An arginine on a helix of the CST complex subunit Ten1 from Dothideomycetes marked one side of the site addressed by this 125-residue nanobody. All structures and outcomes described here were computed, not measured.

Target: MSGPVPSNLVLLGDLGKCAPGTKVRFLGCVEEYVIKTGTLRLKHDFSASSAPVVANVDIEHVLERVKRSDLELGTWLNVIGHVEHRPEKGVFIQAVAIWDAGNVDLKAYEKAVEKRKEVG

Starting binder: QVQLVESGGGLVQAGGSLRLSCAASGRTSRPIYMGWFRQAPGKEREFVAAILIILDLPYYADSVKGRFTISRDNAKNTVYLQMNSLKPEDTAVYYCAAGNRSSRDTDDVGKYDYWGQGTQVTVSS

Structure prediction before any mutation:
């Protein structure tokens, strides 16, 4: 039975610890869409008062599935994609899927990520 | 096979306005992006503005920001360039272009597969 490769549920702040090619799922809040590069910049700034972490999400391959409302500042998105390391440019994710998280429960999300780490 | 037809060019005094139109027709899918380029005598063709059709997102050259507006008609494959506060240095042949490649670098002439024949815009002092 064939199916998609399972994704690792992670916090955005931990994306830099993932090996290149790792398939991840994470939540992020839209900070900016850079039209020239087709890059959606997401942040997750709820756990730290010091170092903000930004994920650079390449949406070229999912462009026809993304709505303009998904790109608005402050929108929370689910992202599934593959990690790419670009050392001087930060964390990059090649998106496979993106969708609006709606009224996300961040505490429930963080607990789900913690539970995955305990099993593994 | 996409056919692009520009209209709306002409002669206008400095400070005036013009609206260019570009109608796209053909049997293929709608283009991913459409844009405007211009070429003055003795100069290279330069980027003016583009719009990513699917997301309705415009992108402008610095020289025209705040003066020019690119838009489209959702019911038609038509793109408009509203040009306000025109200057003599805006004098050029304006070309409409369309592409179906990557949505990146839409200010690059090489990303466009289809071109109109151009419409003259002349801004007098």
């Amino acid at each position: 039975m064939s199916g998609p490769v399972p994704s690792n549920l992670v916090l955005l702040g931990d994306l830099g610890k993932c090996a290149p090619g790792t398939k991840v799922r994470f939540l992020g809040c839209v900070e900016e869409y850079v039209i020239k590069t087709g890059t959606l910049r997401l942040k997750h700034d709820f756990s730290a008062s010091s170092a903000p972490v930004v994920a650079n999400v390449d949406i070229e391959h999912v462009l026809e599935r993304v709505k303009r409302s998904d790109l608005e500042l402050g929108t929370w998105l689910n992202v599934i994609g593959h990690v790419e390391h670009r050392p001087e440019k930060g964390v990059f994710i090649q998106a496979v899927a993106i969708w609006d998280a709606g009224n996300v429960d961040l505490k429930a999300y963080e607990k789900a990520v913690e539970k995955r780490k305990e099993v593994g | 096979q996409v056919q692009l037809v520009e209209s709306g060019g002409g002669l206008v005094q400095a400070g005036g306005s013009l609206r260019l139109s570009c109608a796209a027709s053909g049997r293929t899918s709608r283009p991913i992006y459409m844009g405007w380029f211009r070429q003055a005598p003795g100069k290279e063709r330069e980027f003016v503005a583009a719009i990513l059709i699917i997301l309705d997102l415009p992108y402008y050259a610095d020289s025209v920001k705040g003066r020019f507006t690119i838009s489209r008609d959702n019911a038609k494959n038509t793109v408009y360039l509203q040009m306000n506060s025109l200057k003599p240095e805006d004098t050029a042949v304006y070309y409409c272009a369309a592409g179906n490649r990557s949505s990146r670098d839409t200010d690059d002439v090489g990303k466009y597969d289809y071109w109109g024949q151009g419409t003259q815009v002349t801004v007098s002092s």

Numbering is sequential along each chain. Initially, binder CDR2 lay against target Y33, I35 and the stretch from L63 to R68, while CDR3 met target K36, T37, D58 and E60.

## Round 1

S103W/D105A/D107N replaced a serine hydrogen-bonded to target E60 and the aspartates paired with target K36. In terms of predicted binding, these changes made the binder inferior to the starting design. No reliable pose emerged, possibly because the charges complementing K36 were gone.

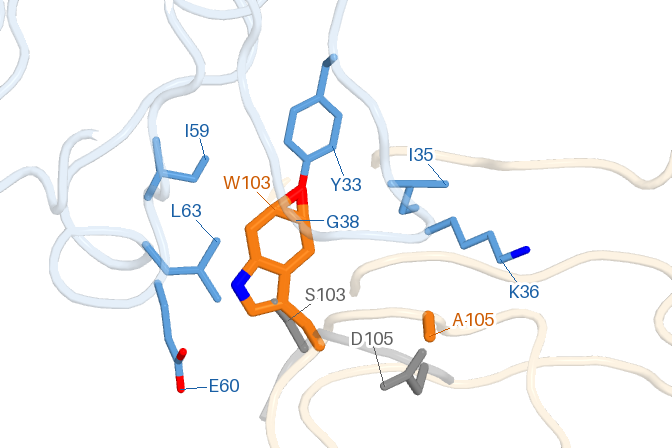
S103W and D105A near target K36 and E60, with old side chains gray, new ones orange and target residues blue. In every panel, a dashed line is a polar contact in that particular model; the text counts only contacts that most of the models share.

## Round 2

L52M/S103K altered a leucine resting on target L63 and the same serine. With this pair, the binder was predicted to bind more avidly, and both were kept. M52 still touched L63. K103 formed a salt bridge with target E84 and a hydrogen bond to Q94, perhaps outweighing its proximity to the like-charged R86. Binder R104 lost its contacts with target T37 and D58.

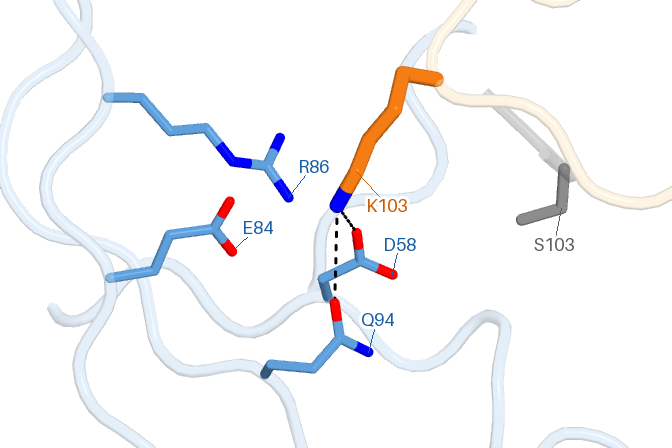
S103K with target D58, E84, R86 and Q94, the old binder superimposed on the new pose.

## Round 3

T106L replaced a threonine that touched target K36 and hydrogen-bonded to the backbone of I35 and K36. The predicted effect on binding was favorable, and the change was retained. Leucine kept the main-chain bond to K36 and packed against both residues, suggesting that nonpolar contact was worth more here than a hydroxyl.

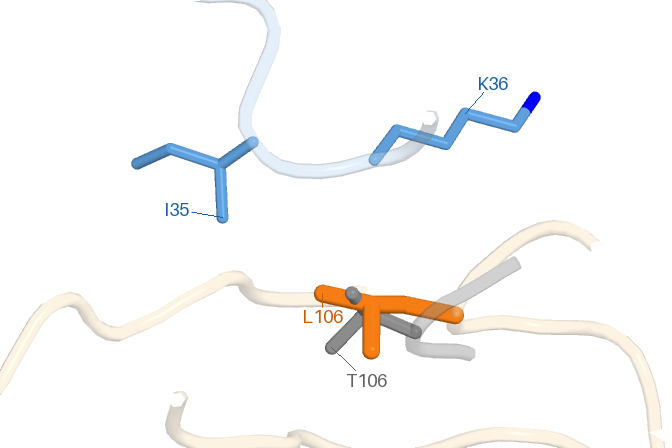
T106L beside target I35 and K36.

## Round 4

Y59M/R101K changed a tyrosine lying on target I35 and K36, and an arginine that contacted target E60 and H61 and paired with E64. Introducing them sharply lowered the predicted affinity. The complex could not be modelled with confidence. Methionine lacks the flat ring and lysine offers fewer hydrogen-bond donors, so either could have been responsible.

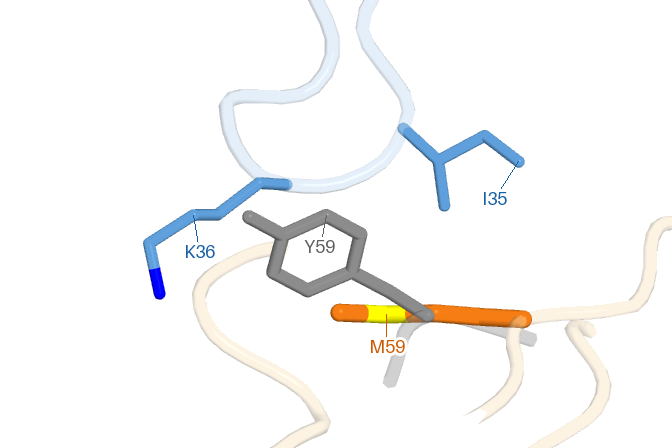
Y59M beside target I35 and K36.

## Round 5

Y33K/D105T removed the binder tyrosine hydrogen-bonded to target E60 and the aspartate resting on target K36. The pair left modelled binding far inferior to that of the best design so far. No dependable pose was found; the added positive charge may have been unwelcome near K36.

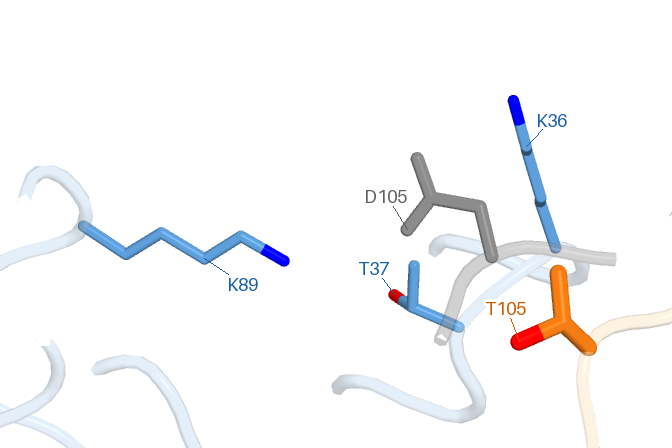
D105T with target K36, T37 and K89.

## Round 6

D56G/L106F changed an aspartate whose backbone bonded to target R68 and the leucine on target I35 and K36. The resulting binder was expected to bind far less avidly. Its placement was uncertain. Glycine might have loosened CDR2, or phenylalanine might have been too bulky.

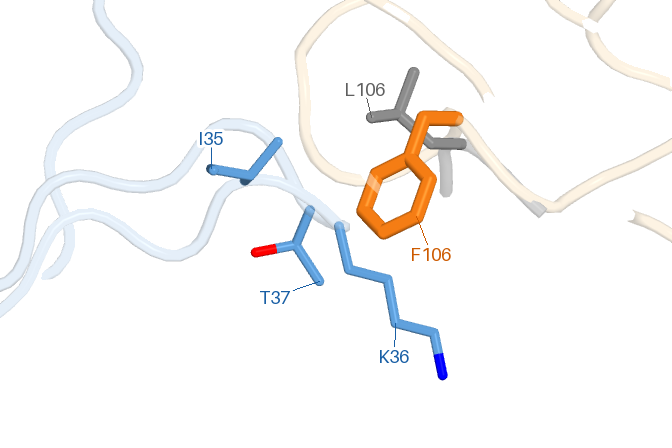
L106F near target I35, K36 and T37, the variant superimposed on the earlier pose.

## Round 7

In L55Y/G99T/R104I, only the leucine had a steady interface role, touching target V66 and K67 and bonding through its backbone to R68. The computed effect was favorable, and all three were carried forward.

The pose shifted. Y55 kept the R68 bond, spread across target L63, V66, K67, R68 and L71, and hydrogen-bonded to the L63 backbone. I104 made a main-chain bond with target I35, while T99 had no lasting contact. A broad ring with a polar tip plausibly suited this patch, although its contribution was not isolated.

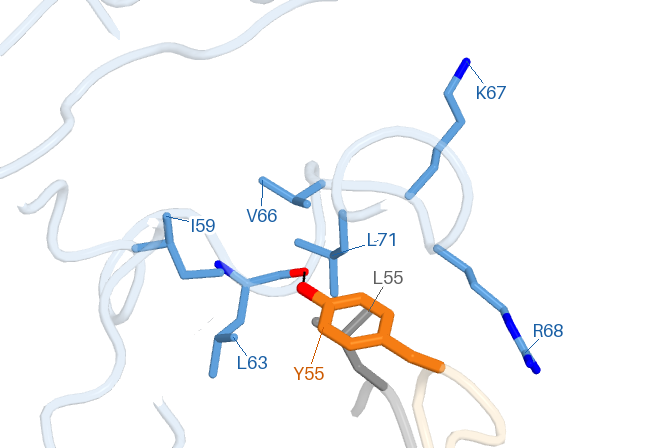
L55Y among target L63, V66, K67, R68 and L71.

## Round 8

L57Q/I104Y replaced a leucine packed against target R68 and the isoleucine bonded to the target I35 backbone. These changes greatly lowered the expected affinity, and no convincing pose remained. Glutamine may have been too polar for the arginine's aliphatic stem, or tyrosine too large for close backbone pairing.

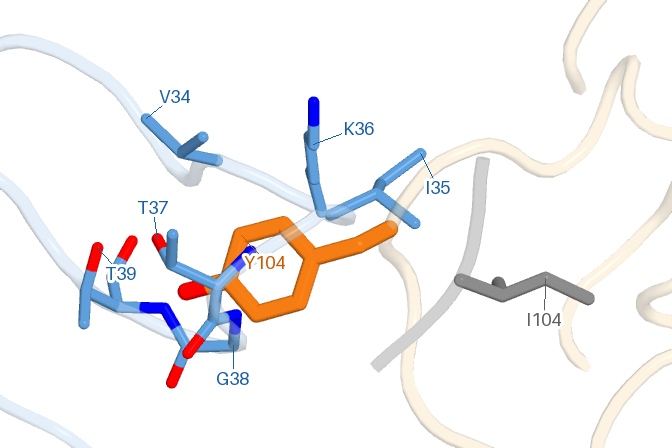
I104Y near target I35, K36 and T37, the variant overlaid on the earlier pose.

## Round 9

I54V/Y59F trimmed side chains touching target E64 and I35, respectively. In computed binding, this made the binder inferior to the best design so far. F59 still met I35, but V54 lost E64, probably through shorter reach, and binder L57 left target R68.

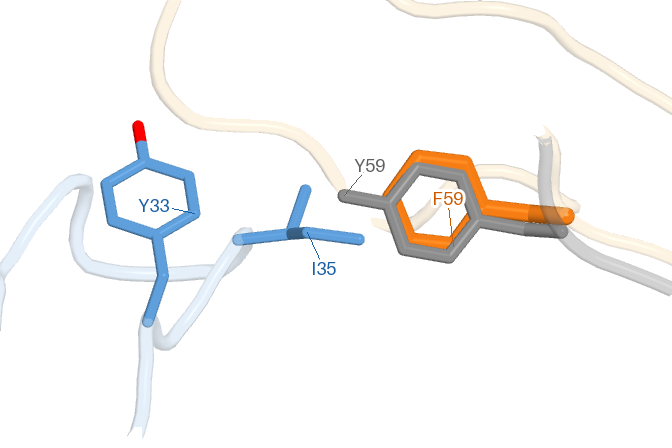
Y59F with target Y33 and I35.

## Round 10

Y59F/D105G again altered the tyrosine on target I35, now with the aspartate that packed and formed a salt bridge with target K36. The binder was predicted to bind much less avidly. F59 stayed on I35 and L57 again left R68, but G105 made no steady contact. The steeper decline than in round 9 suggested that the aspartate mattered.

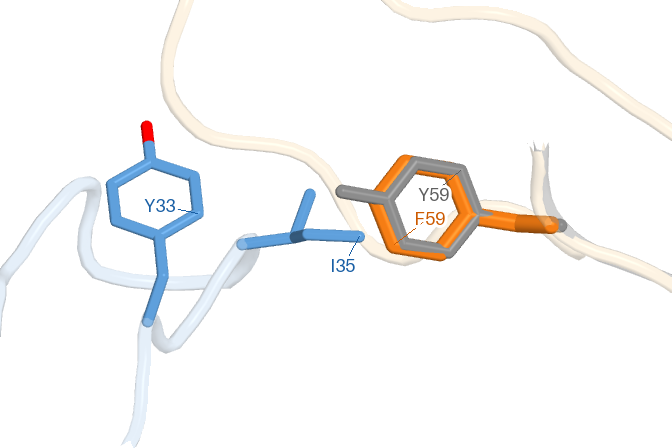
Y59F beside target Y33 and I35.

## Round 11

Y33F/S102K changed the binder tyrosine, by now on target I35, and a serine hydrogen-bonded to target E60. The predicted effect was neutral, and the pair was not adopted. F33 remained on I35, while K102 and binder M52 touched target L63, perhaps offsetting the lost hydrogen bond.

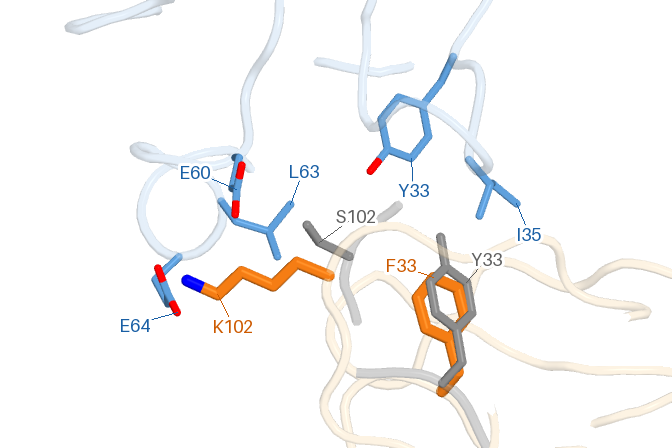
S102K and Y33F with target I35, E60, L63 and E64.

## Round 12

L57N/S102Y/I104V altered residues contacting target R68, E60 and I35, respectively. Introducing them markedly lowered the modelled affinity and left the pose unresolved. As in round 8, position 57 became polar, but position 104 also changed both times, so the cause remained ambiguous.

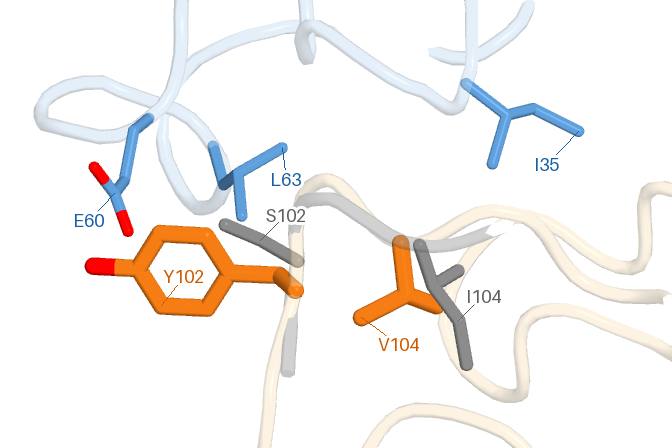
S102Y and I104V near target I35, E60 and L63, the variant overlaid on the earlier pose.

## Round 13

Y55K replaced the tyrosine spanning the target patch from L63 to L71. This single change made predicted binding far inferior. No trustworthy pose was obtained. Lysine probably sacrificed the ring's packing while bringing positive charge toward target K67 and R68.

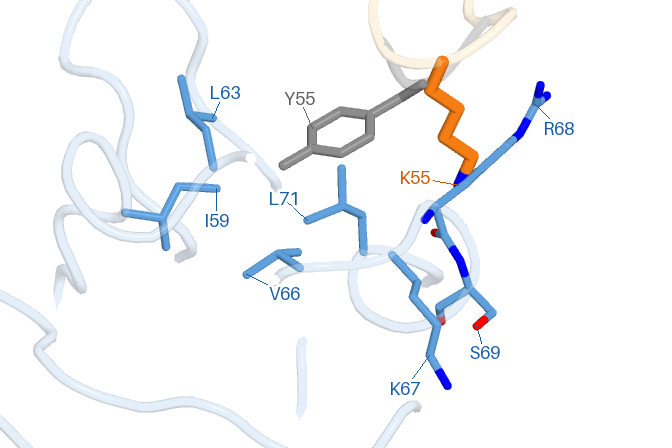
Y55K near target L63, K67, R68 and L71, the variant superimposed on the earlier pose.

## Round 14

Y33F/P58E changed the binder tyrosine on target I35 and a proline without steady target contact. With these, the binder was expected to bind more avidly, and both were kept. F33 stayed on I35 and E58 made no persistent contact, while binder L57 gained target Y33 and binder K103 gained target G38. Replacing proline may have let CDR2 settle, but the contacts did not establish this.

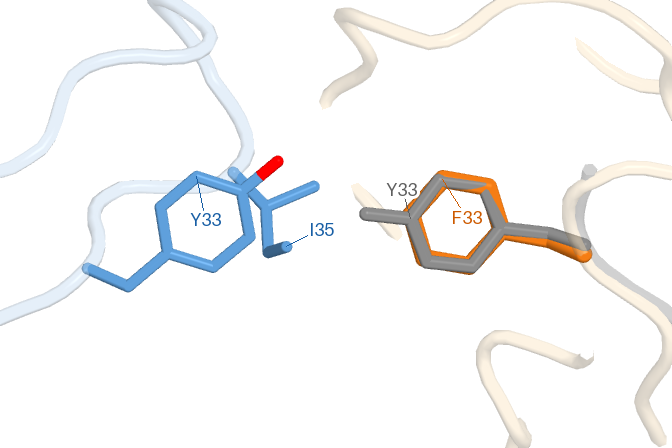
Binder Y33F beside target Y33 and I35.

## Round 15

N100R/D107V changed CDR3 residues that at this stage had no stable target contact. The computed effect was neutral, and neither was retained. The new side chains also stayed off the target. The K103 contact with target G38 and the D105 salt bridge with target K36 disappeared, without an evident penalty.

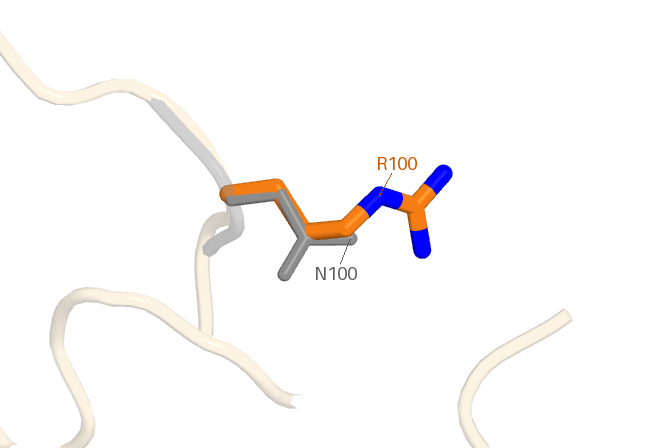
N100R, with no target residue close enough to be drawn.

## Final design and target preferences

The best design came from round 14 and carried Y33F/L52M/L55Y/P58E/G99T/S103K/R104I/T106L. It was predicted to bind far better than the start, with moderate confidence in the interface.

Final binder: QVQLVESGGGLVQAGGSLRLSCAASGRTSRPIFMGWFRQAPGKEREFVAAIMIIYDLEYYADSVKGRFTISRDNAKNTVYLQMNSLKPEDTAVYYCAATNRSKIDLDDVGKYDYWGQGTQVTVSS

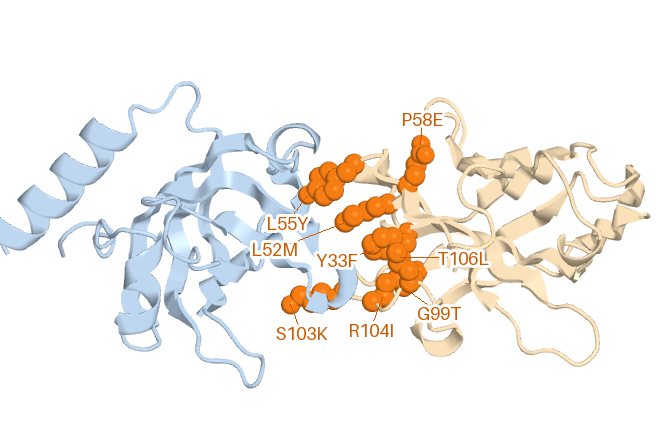
The final complex, with the target pale blue, the binder pale orange and side chains differing from the start as orange spheres.

The predictions favored tyrosine at binder position 55, covering the target patch from L63 to L71, and nonpolar packing around target I35 from binder F33, Y59 and L106. Single changes supported Y55 and L106; other preferences were inferred from combinations. In the final model, binder I54 and L57 supplied aliphatic contacts to target E64 and R68, while D56 and I104 made backbone bonds to R68 and I35. Charges were complementary, with binder D105 on target K36 and binder K103 now pairing with target D58 and E60.

The models argued against lysine at binder position 55 and, less directly, against polar residues at 57, a shorter side chain at 54, loss of the acid at 105, and aromatic bulk at 104 or 106.